The target was a bacterial DUF1436 domain-containing protein.

Target sequence: MSQVNSDELNASISFNGSYFYFLRMIDHGLLIPDYLFGNIIIPGDAVISSVGISLRQVLKKNEDINPEENYIFDHKLNKENYEDNIKKLMGLCGYKNKKSLFKKMNKCLVKQVGNVIEIKPLNHIKLEAWDGDGISETDDVIIPVSASDEELGNAVIEAFSRCKGRQF

Starting minibinder sequence: MKKKKYVELSEELAKKIKKLLKKAGIKNPDEDGVYKVFGFTFIIENKKVYVDIEPDTPIYGVELKEPKKKKKIK

Predicted structure:
Amino acid sequence: MSQVNSDELNASISFNGSYFYFLRMIDHGLLIPDYLFGNIIIPGDAVISSVGISLRQVLKKNEDINPEENYIFDHKLNKENYEDNIKKLMGLCGYKNKKSLFKKMNKCLVKQVGNVIEIKPLNHIKLEAWDGDGISETDDVIIPVSASDEELGNAVIEAFSRCKGRQF
Amino acid sequence: MKKKKYVELSEELAKKIKKLLKKAGIKNPDEDGVYKVFGFTFIIENKKVYVDIEPDTPIYGVELKEPKKKKKIK
Repeated sequence: MSQVNSDELNASISFNGSYFYFLRMIDHGLLIPDYLFGNIIIPGDAVISSVGISLRQVLKKNEDINPEENYIFDHKLNKENYEDNIKKLMGLCGYKNKKSLFKKMNKCLVKQVGNVIEIKPLNHIKLEAWDGDGISETDDVIIPVSASDEELGNAVIEAFSRCKGRQF
Repeated sequence: MKKKKYVELSEELAKKIKKLLKKAGIKNPDEDGVYKVFGFTFIIENKKVYVDIEPDTPIYGVELKEPKKKKKIK
């Protein structure tokens, strides 16, 4: 059995009660979102196994990396895709403005290394920004890659229960 | 310096950031200087890389990887 490489796979998950938004994150020292090909949106009331399945799907997309990923390094395109993504989410969720979309939104960062998935809850520090300030490493939810989709979905839900936020 | 909002990156992360700077079109990312990419500000000084932990807003979903690893002692 060879554990020759265990590339780090990264994702983020956003949840505001209405929708889960799963996003492939590409590691170049900064985690850069792939708004074009590496995202999944599911209803906030989806069955728990769907949450696990969706997370595995965006993590797996790191294995289908296009060698010509130059589009992710275009900061102007990233800004445009972010804004288009916000408009899409507002339309799907029926929000009239950014404030209502983001106000209750929590975010987790996900890292898969080897046989372990780590789900890090974040602190909602500005309307459109989250970070790890005020959250302990012991708040991370750790689960084996071999877990069932339902177990992984439950781990995601647990991680979101540990998120923090300020009023904005 | 003392009141700096910058955090020194680990050697591993610093190497990744220098590669990112090259991919973003910066010609000499090993020279001392101030560099901006994806709304983050990086300072290169004496072969070390530092990052502004309060980036320009908005940052459009881009995340810092592990900048909080290096801490002041005191």

All structures and outcomes described here were computed, with designs judged at their predicted interfaces, and none was measured.

The first design changed the binder's K to I at position 16, I to R at 17 and F to L at 42. Binding was predicted to worsen sharply. In the starting design, our baseline, K16 formed a salt bridge with the target's D27, while I17 and F42 lay against the target's L30. The variant could not be placed reliably, so lost charge pairing and poorer hydrophobic cover were only possible explanations.

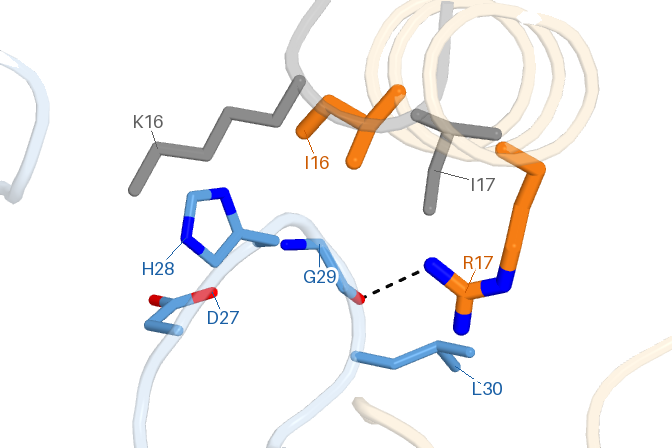
K to I at 16 and I to R at 17 near the target's D27, G29 and L30, with old side chains gray, new ones orange and target residues blue. Here and below, any dashes link polar atoms that lie close in one sampled model; the discussion ignores those that don't recur across predictions.

The next design, with F to I at position 42, Y to I at 60 and E to Q at 63, showed reduced predicted binding. I42 lost its hold on the target's L30, and the smaller I60 no longer reached the target's H75. Q63 kept a backbone hydrogen bond with the target's L31 but, being neutral, gave up the salt bridge to its K107. Any of these losses could have mattered.

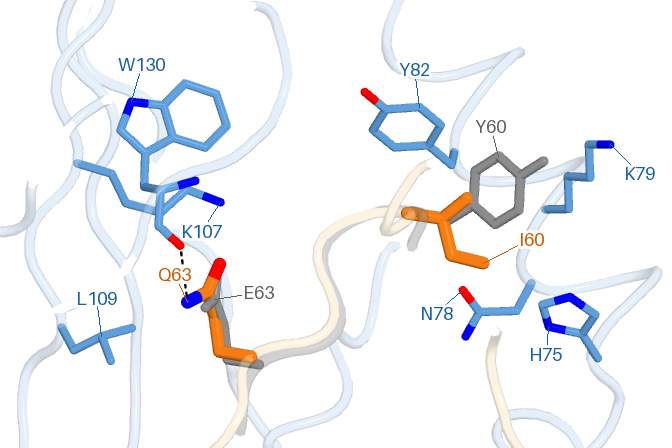
E to Q at 63 and Y to I at 60, with the target's H75, K79, Y82 and K107.

Once I to N at position 59, P to F at 67 and K to G at 68 were in place, the binder was predicted to bind more tightly. P67 had made no lasting contact, whereas F67 extended from its loop to the target's L109, K120, L122, D131 and G132. Covering those leucines with a ring was a plausible source of the gain, though it was not tested alone, and N59 and G68 might have helped indirectly. This design became the baseline.

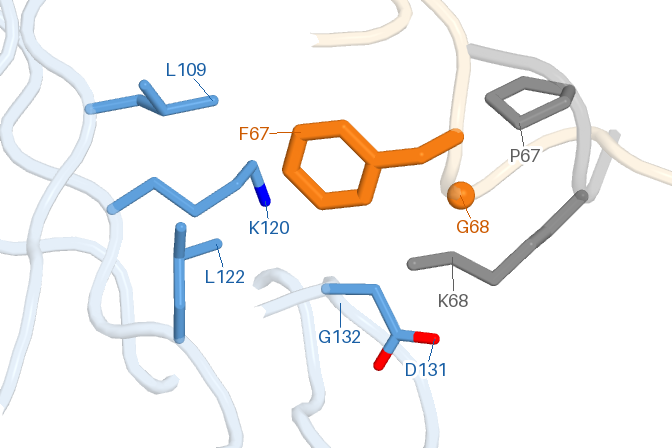
P to F at 67 and K to G at 68 near the target's L109, K120 and L122, with the old binder overlaid on the new pose.

With K to T at position 36, F to V at 38 and E to L at 63, affinity was expected to decrease. The binder's F38 had spread across the target's L30, I32, F73, H75 and N78, a patch that the short valine only grazed. L63 retained nonpolar contacts but could not pair with the target's K107. Hydrophobic character alone apparently did not replace reach and charge, and the baseline stood.

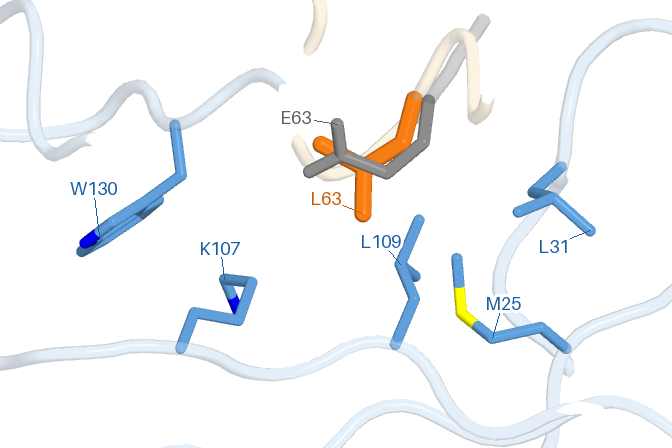
E to L at 63, with the target's M25, L31, K107 and L109.

Binding with L to Q at position 13 was predicted to hold. In the binder's first helix, L13 had rested against the target's G29, which glutamine only brushed. Glycine offers little surface to bury, so this contact was probably worth little. The mutation was not retained here.

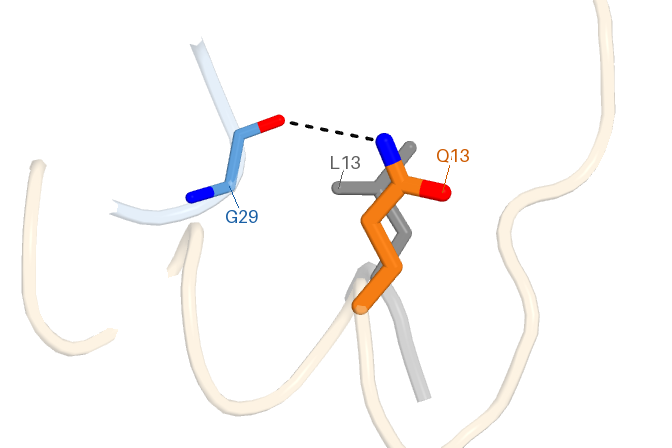
L to Q at 13 beside the target's G29.

The variant with A to M at position 24 showed improved predicted binding. Alanine, in the same helix, had scarcely reached the target's F73, but the longer, flexible methionine settled against the ring. Elsewhere, the binder's I53 gained contact with the target's D133, and its E54 with the target's I125 and K126. This single mutation earned the credit, whether it acted locally or through those shifts, and M24 joined the baseline.

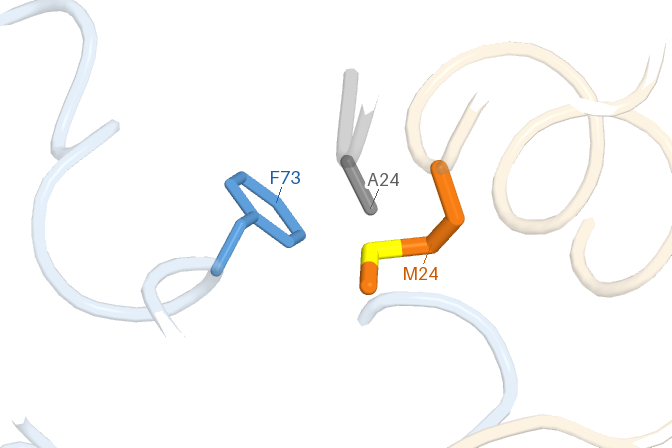
A to M at 24 beside the target's F73.

Once I to Q at position 17, F to W at 40 and Y to W at 60 were introduced, the binder was predicted to bind more loosely. Q17 drew back from the target's G29. W40 still met the target's L30, and W60 kept the tyrosine's contacts while adding a hydrogen bond to the target's H75. The contacts did not clearly explain the decline.

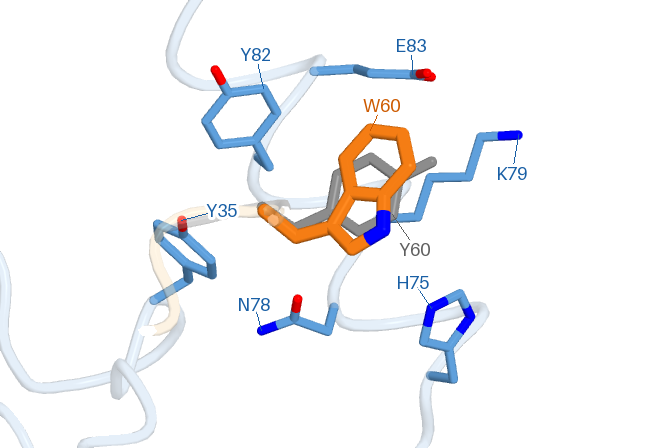
Y to W at 60, with the target's Y35, H75, K79 and Y82.

With L to W at position 20, K to Y at 23 and M to W at 24, affinity was expected to decrease steeply. All these helix positions had faced the target's F73. W20 and Y23 still did, but W24 shifted to the target's H75, and the binder's F38 lost the target's L30 and I32. So much added bulk may have crowded a patch that was already filled.

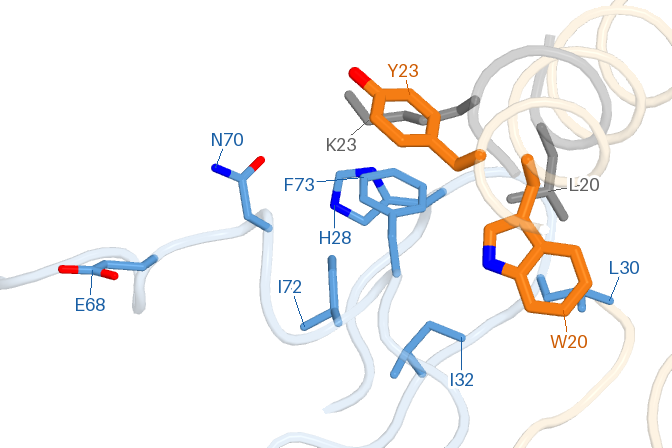
L to W at 20 and K to Y at 23, with the target's L30, I32 and F73.

Binding with K to E at position 23, F to I at 38 and D to A at 56 was predicted to worsen greatly. The binder's K23 and F38 had both touched the target's F73, while D56 had been marginal. No trustworthy arrangement of the complex emerged. Losing the ring at 38 was a reasonable suspect, given the earlier valine design, but neither mutation was isolated.

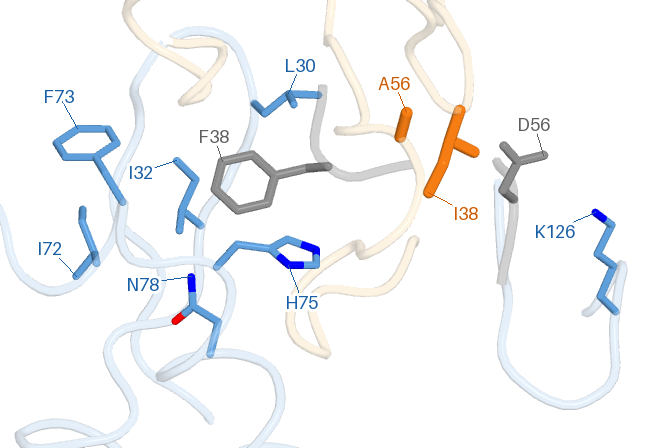
F to I at 38 and D to A at 56 near the target's L30, F73, H75 and K126, with the variant overlaid on the earlier pose.

The L to Q mutation at position 13, now made on the baseline containing M24, showed essentially unchanged predicted binding. Leucine's contact with the target's G29 gave way to a faint approach to D27 and G29. Position 13 again seemed tolerant of a polar residue, and the baseline stayed as it was.

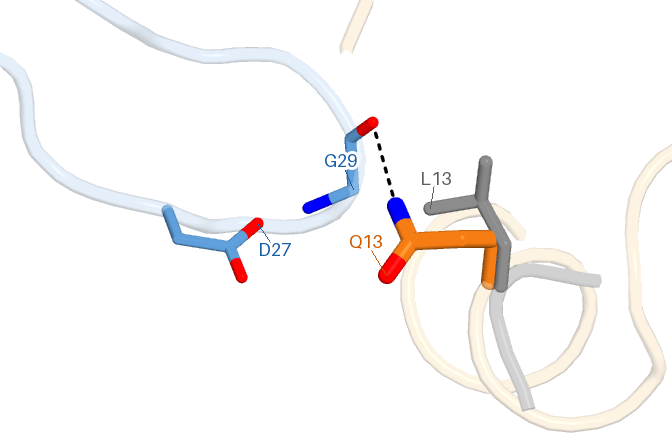
L to Q at 13, with the target's D27 and G29.

Once L to Y at position 20, P to V at 55 and Y to E at 60 were made, the binder was predicted to bind far more loosely. Y20 added a hydrogen bond to the backbone of the target's I72, and E60 formed a salt bridge with the target's K79. However, E60 lost the target's H75, and V55 lost the backbone hydrogen bond that P55 had made to the target's K126. The new polar bonds apparently could not offset the disturbed fit.

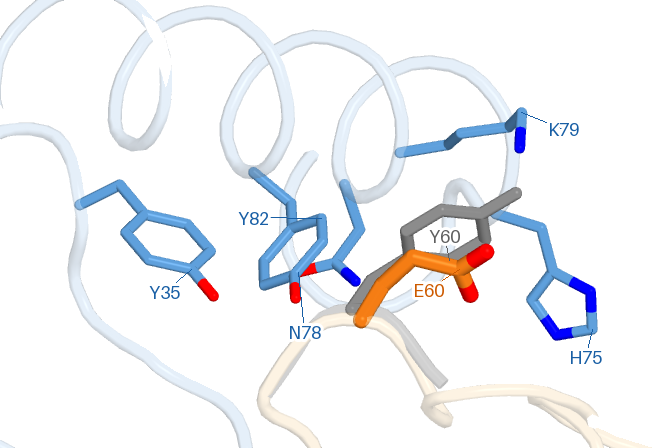
Y to E at 60, with the target's H75, K79 and Y82.

With T to V at position 57, G to I at 61 and L to F at 64, affinity was expected to fall substantially. F64 kept the leucine's contact with the target's L30, but V57 left the target's K126 and A129. G61 had lain close to the target's M25, L31, P33, Y35 and Y82, yet I61 made no stable contact. Glycine may have permitted a close approach or a loop shape that a branched residue could not.

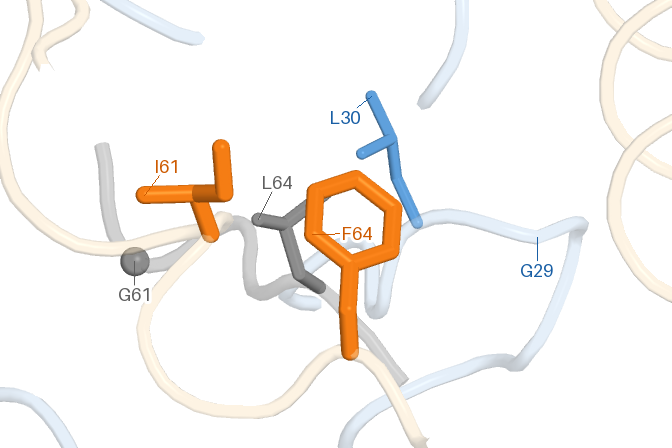
G to I at 61 and L to F at 64 near the target's G29 and L30, with the old binder overlaid on the new pose.

Binding with I to D at position 17, E to W at 63 and L to T at 64 was predicted to worsen markedly. W63 reached the target's L122 and W130 but sacrificed the salt bridge to its K107. D17 hydrogen-bonded to the backbone of the target's L30, while T64 nearly lost that residue. Polar groups probably suited this leucine poorly, and the binder's E54 also ended up near the target's like-charged D131 and D133.

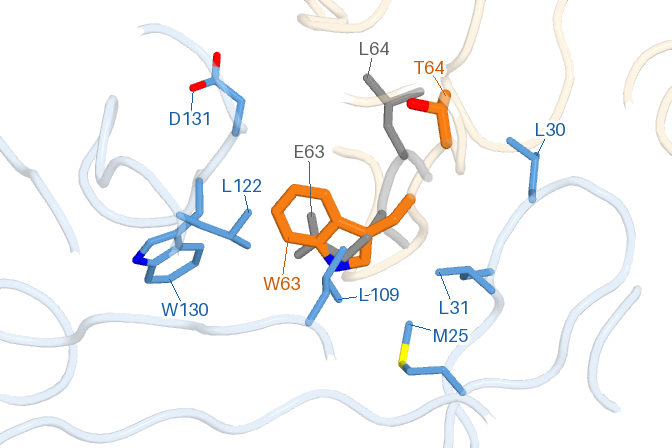
E to W at 63 and L to T at 64, with the target's L30, L122 and W130.

The variant with I to P at position 53, P to A at 58 and F to M at 67 showed reduced predicted binding. P53 lost the target's D133, and A58 gave up only faint contacts. M67 held none of the patch around the target's L109 and L122. Like the original proline, it failed to engage where phenylalanine had, suggesting that a broad ring fitted best.

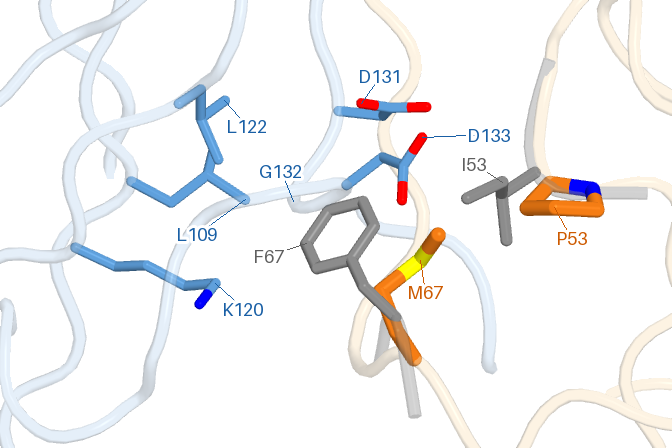
F to M at 67 and I to P at 53, with the target's L109, L122 and D133.

Once F to L at position 40, V to L at 62 and E to M at 63 were in place, the binder was predicted to bind much more loosely. L40 stayed on the target's L30, but L62 moved from there to its I32 and P33. M63 lost the target's M25 and the salt bridge to K107. Even conservative hydrophobic swaps may have upset the fit, though the missing charge confounded that reading.

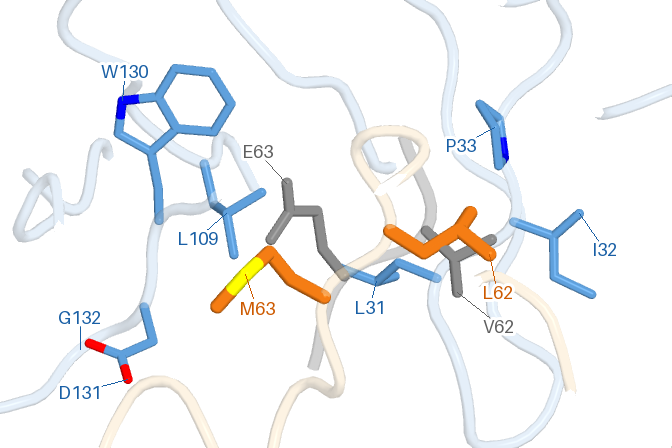
E to M at 63 and V to L at 62, with the target's L31, I32, P33 and L109.

With Y to K at position 6, L to Q at 13 and I to Y at 43, affinity was expected to increase. Positions 6 and 43, both in binder strands, had no persistent target contact before or after, and Q13 only skimmed the target's G29. The binder's K5 gained a salt bridge to the target's D133, but that had also appeared with Q13 alone, without benefit. The contacts therefore left the gain unexplained, and the strand mutations may have acted indirectly. All three mutations entered the baseline.

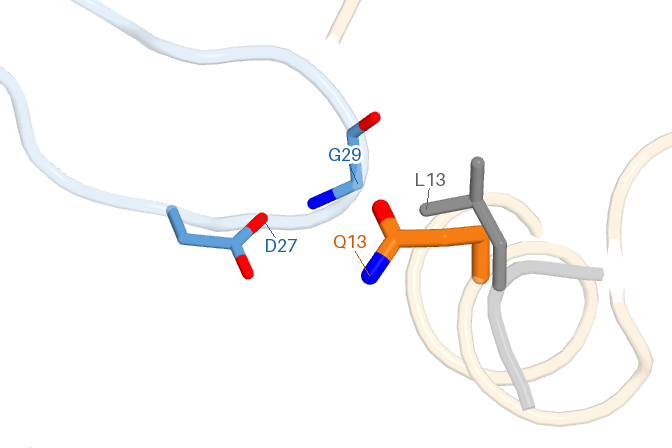
L to Q at 13, with the target's D27 and G29.

Binding with K to N at position 16, Y to F at 60 and E to R at 63 was predicted to worsen severely. N16 lost the salt bridge to the target's D27, while F60 kept most of the tyrosine's contacts. R63 put a positive charge where glutamate had paired with the target's K107. The broken charge pairs were the likeliest cause.

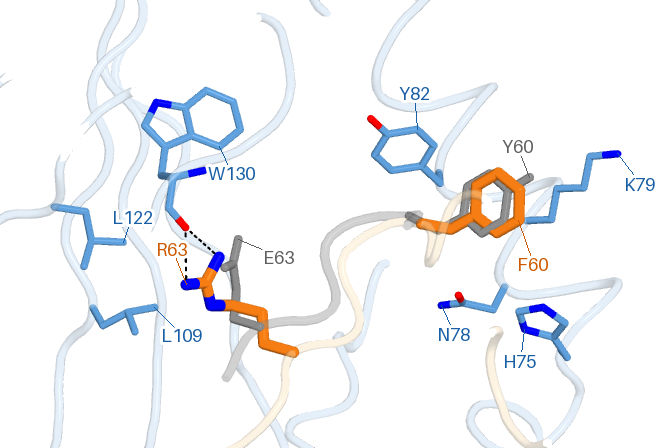
E to R at 63 and Y to F at 60, with the target's H75, Y82, L109 and W130.

The variant with T to V at position 57, E to M at 63 and K to R at 65 showed reduced predicted binding. V57 lost only light contacts, and M63 touched the target's K107 without a charge to pair with it. R65 preserved the lysine's salt bridges to the target's E8 and D27 but came near its positive K111. The lost attraction and new repulsion may both have contributed.

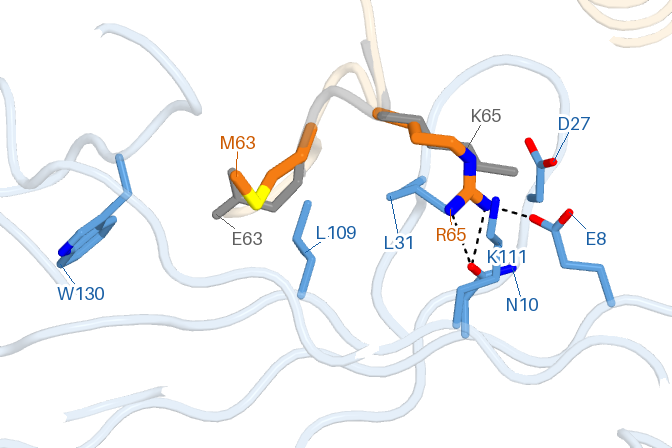
E to M at 63 and K to R at 65, with the target's E8, D27, L109 and K111.

The best design overall was thus the baseline carrying K6, Q13, M24, Y43, N59, F67 and G68. It was predicted to bind far better than the start, with a confidently modelled interface.

Final sequence: MKKKKKVELSEEQAKKIKKLLKKMGIKNPDEDGVYKVFGFTFYIENKKVYVDIEPDTPNYGVELKEFGKKKKIK

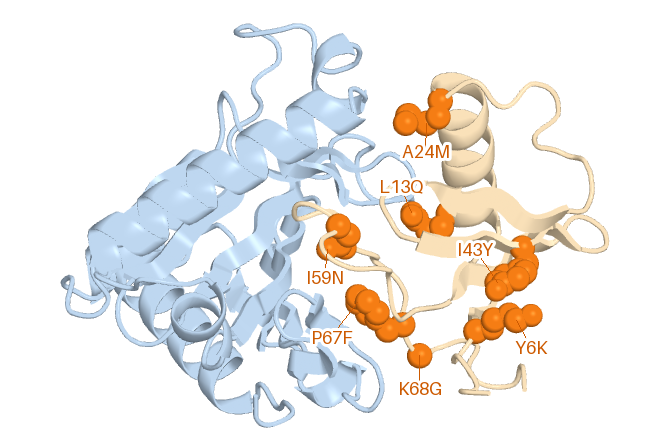
The final complex, with the target pale blue, the binder pale orange and side chains that differ from the start as orange spheres.

For this target, the predictions favored well-fitted hydrophobic cover of its L30 and F73, supplied by the binder's L20, M24, F38, F40, F42, V62 and L64. Methionine at 24 had the clearest support, having been tested alone. The favored loops carried aromatic residues: F38, Y60 against the target's H75, K79 and Y82, and F67 against its L109 and L122.

The predictions also favored complementary charges, with the binder's K16 facing the target's D27, K65 facing E8 and D27, and E63 facing K107. Every design that replaced E63 fared worse, even where its backbone bond to the target's L31 was kept, as did every design that replaced Y60, although other mutations always accompanied these. Position 13 accepted either leucine or glutamine. The changes to avoid, on this computed evidence, were smaller side chains at 38, several large rings together at 20, 23 and 24, polar residues beside the target's L30, and a bulky replacement for the binder's G61.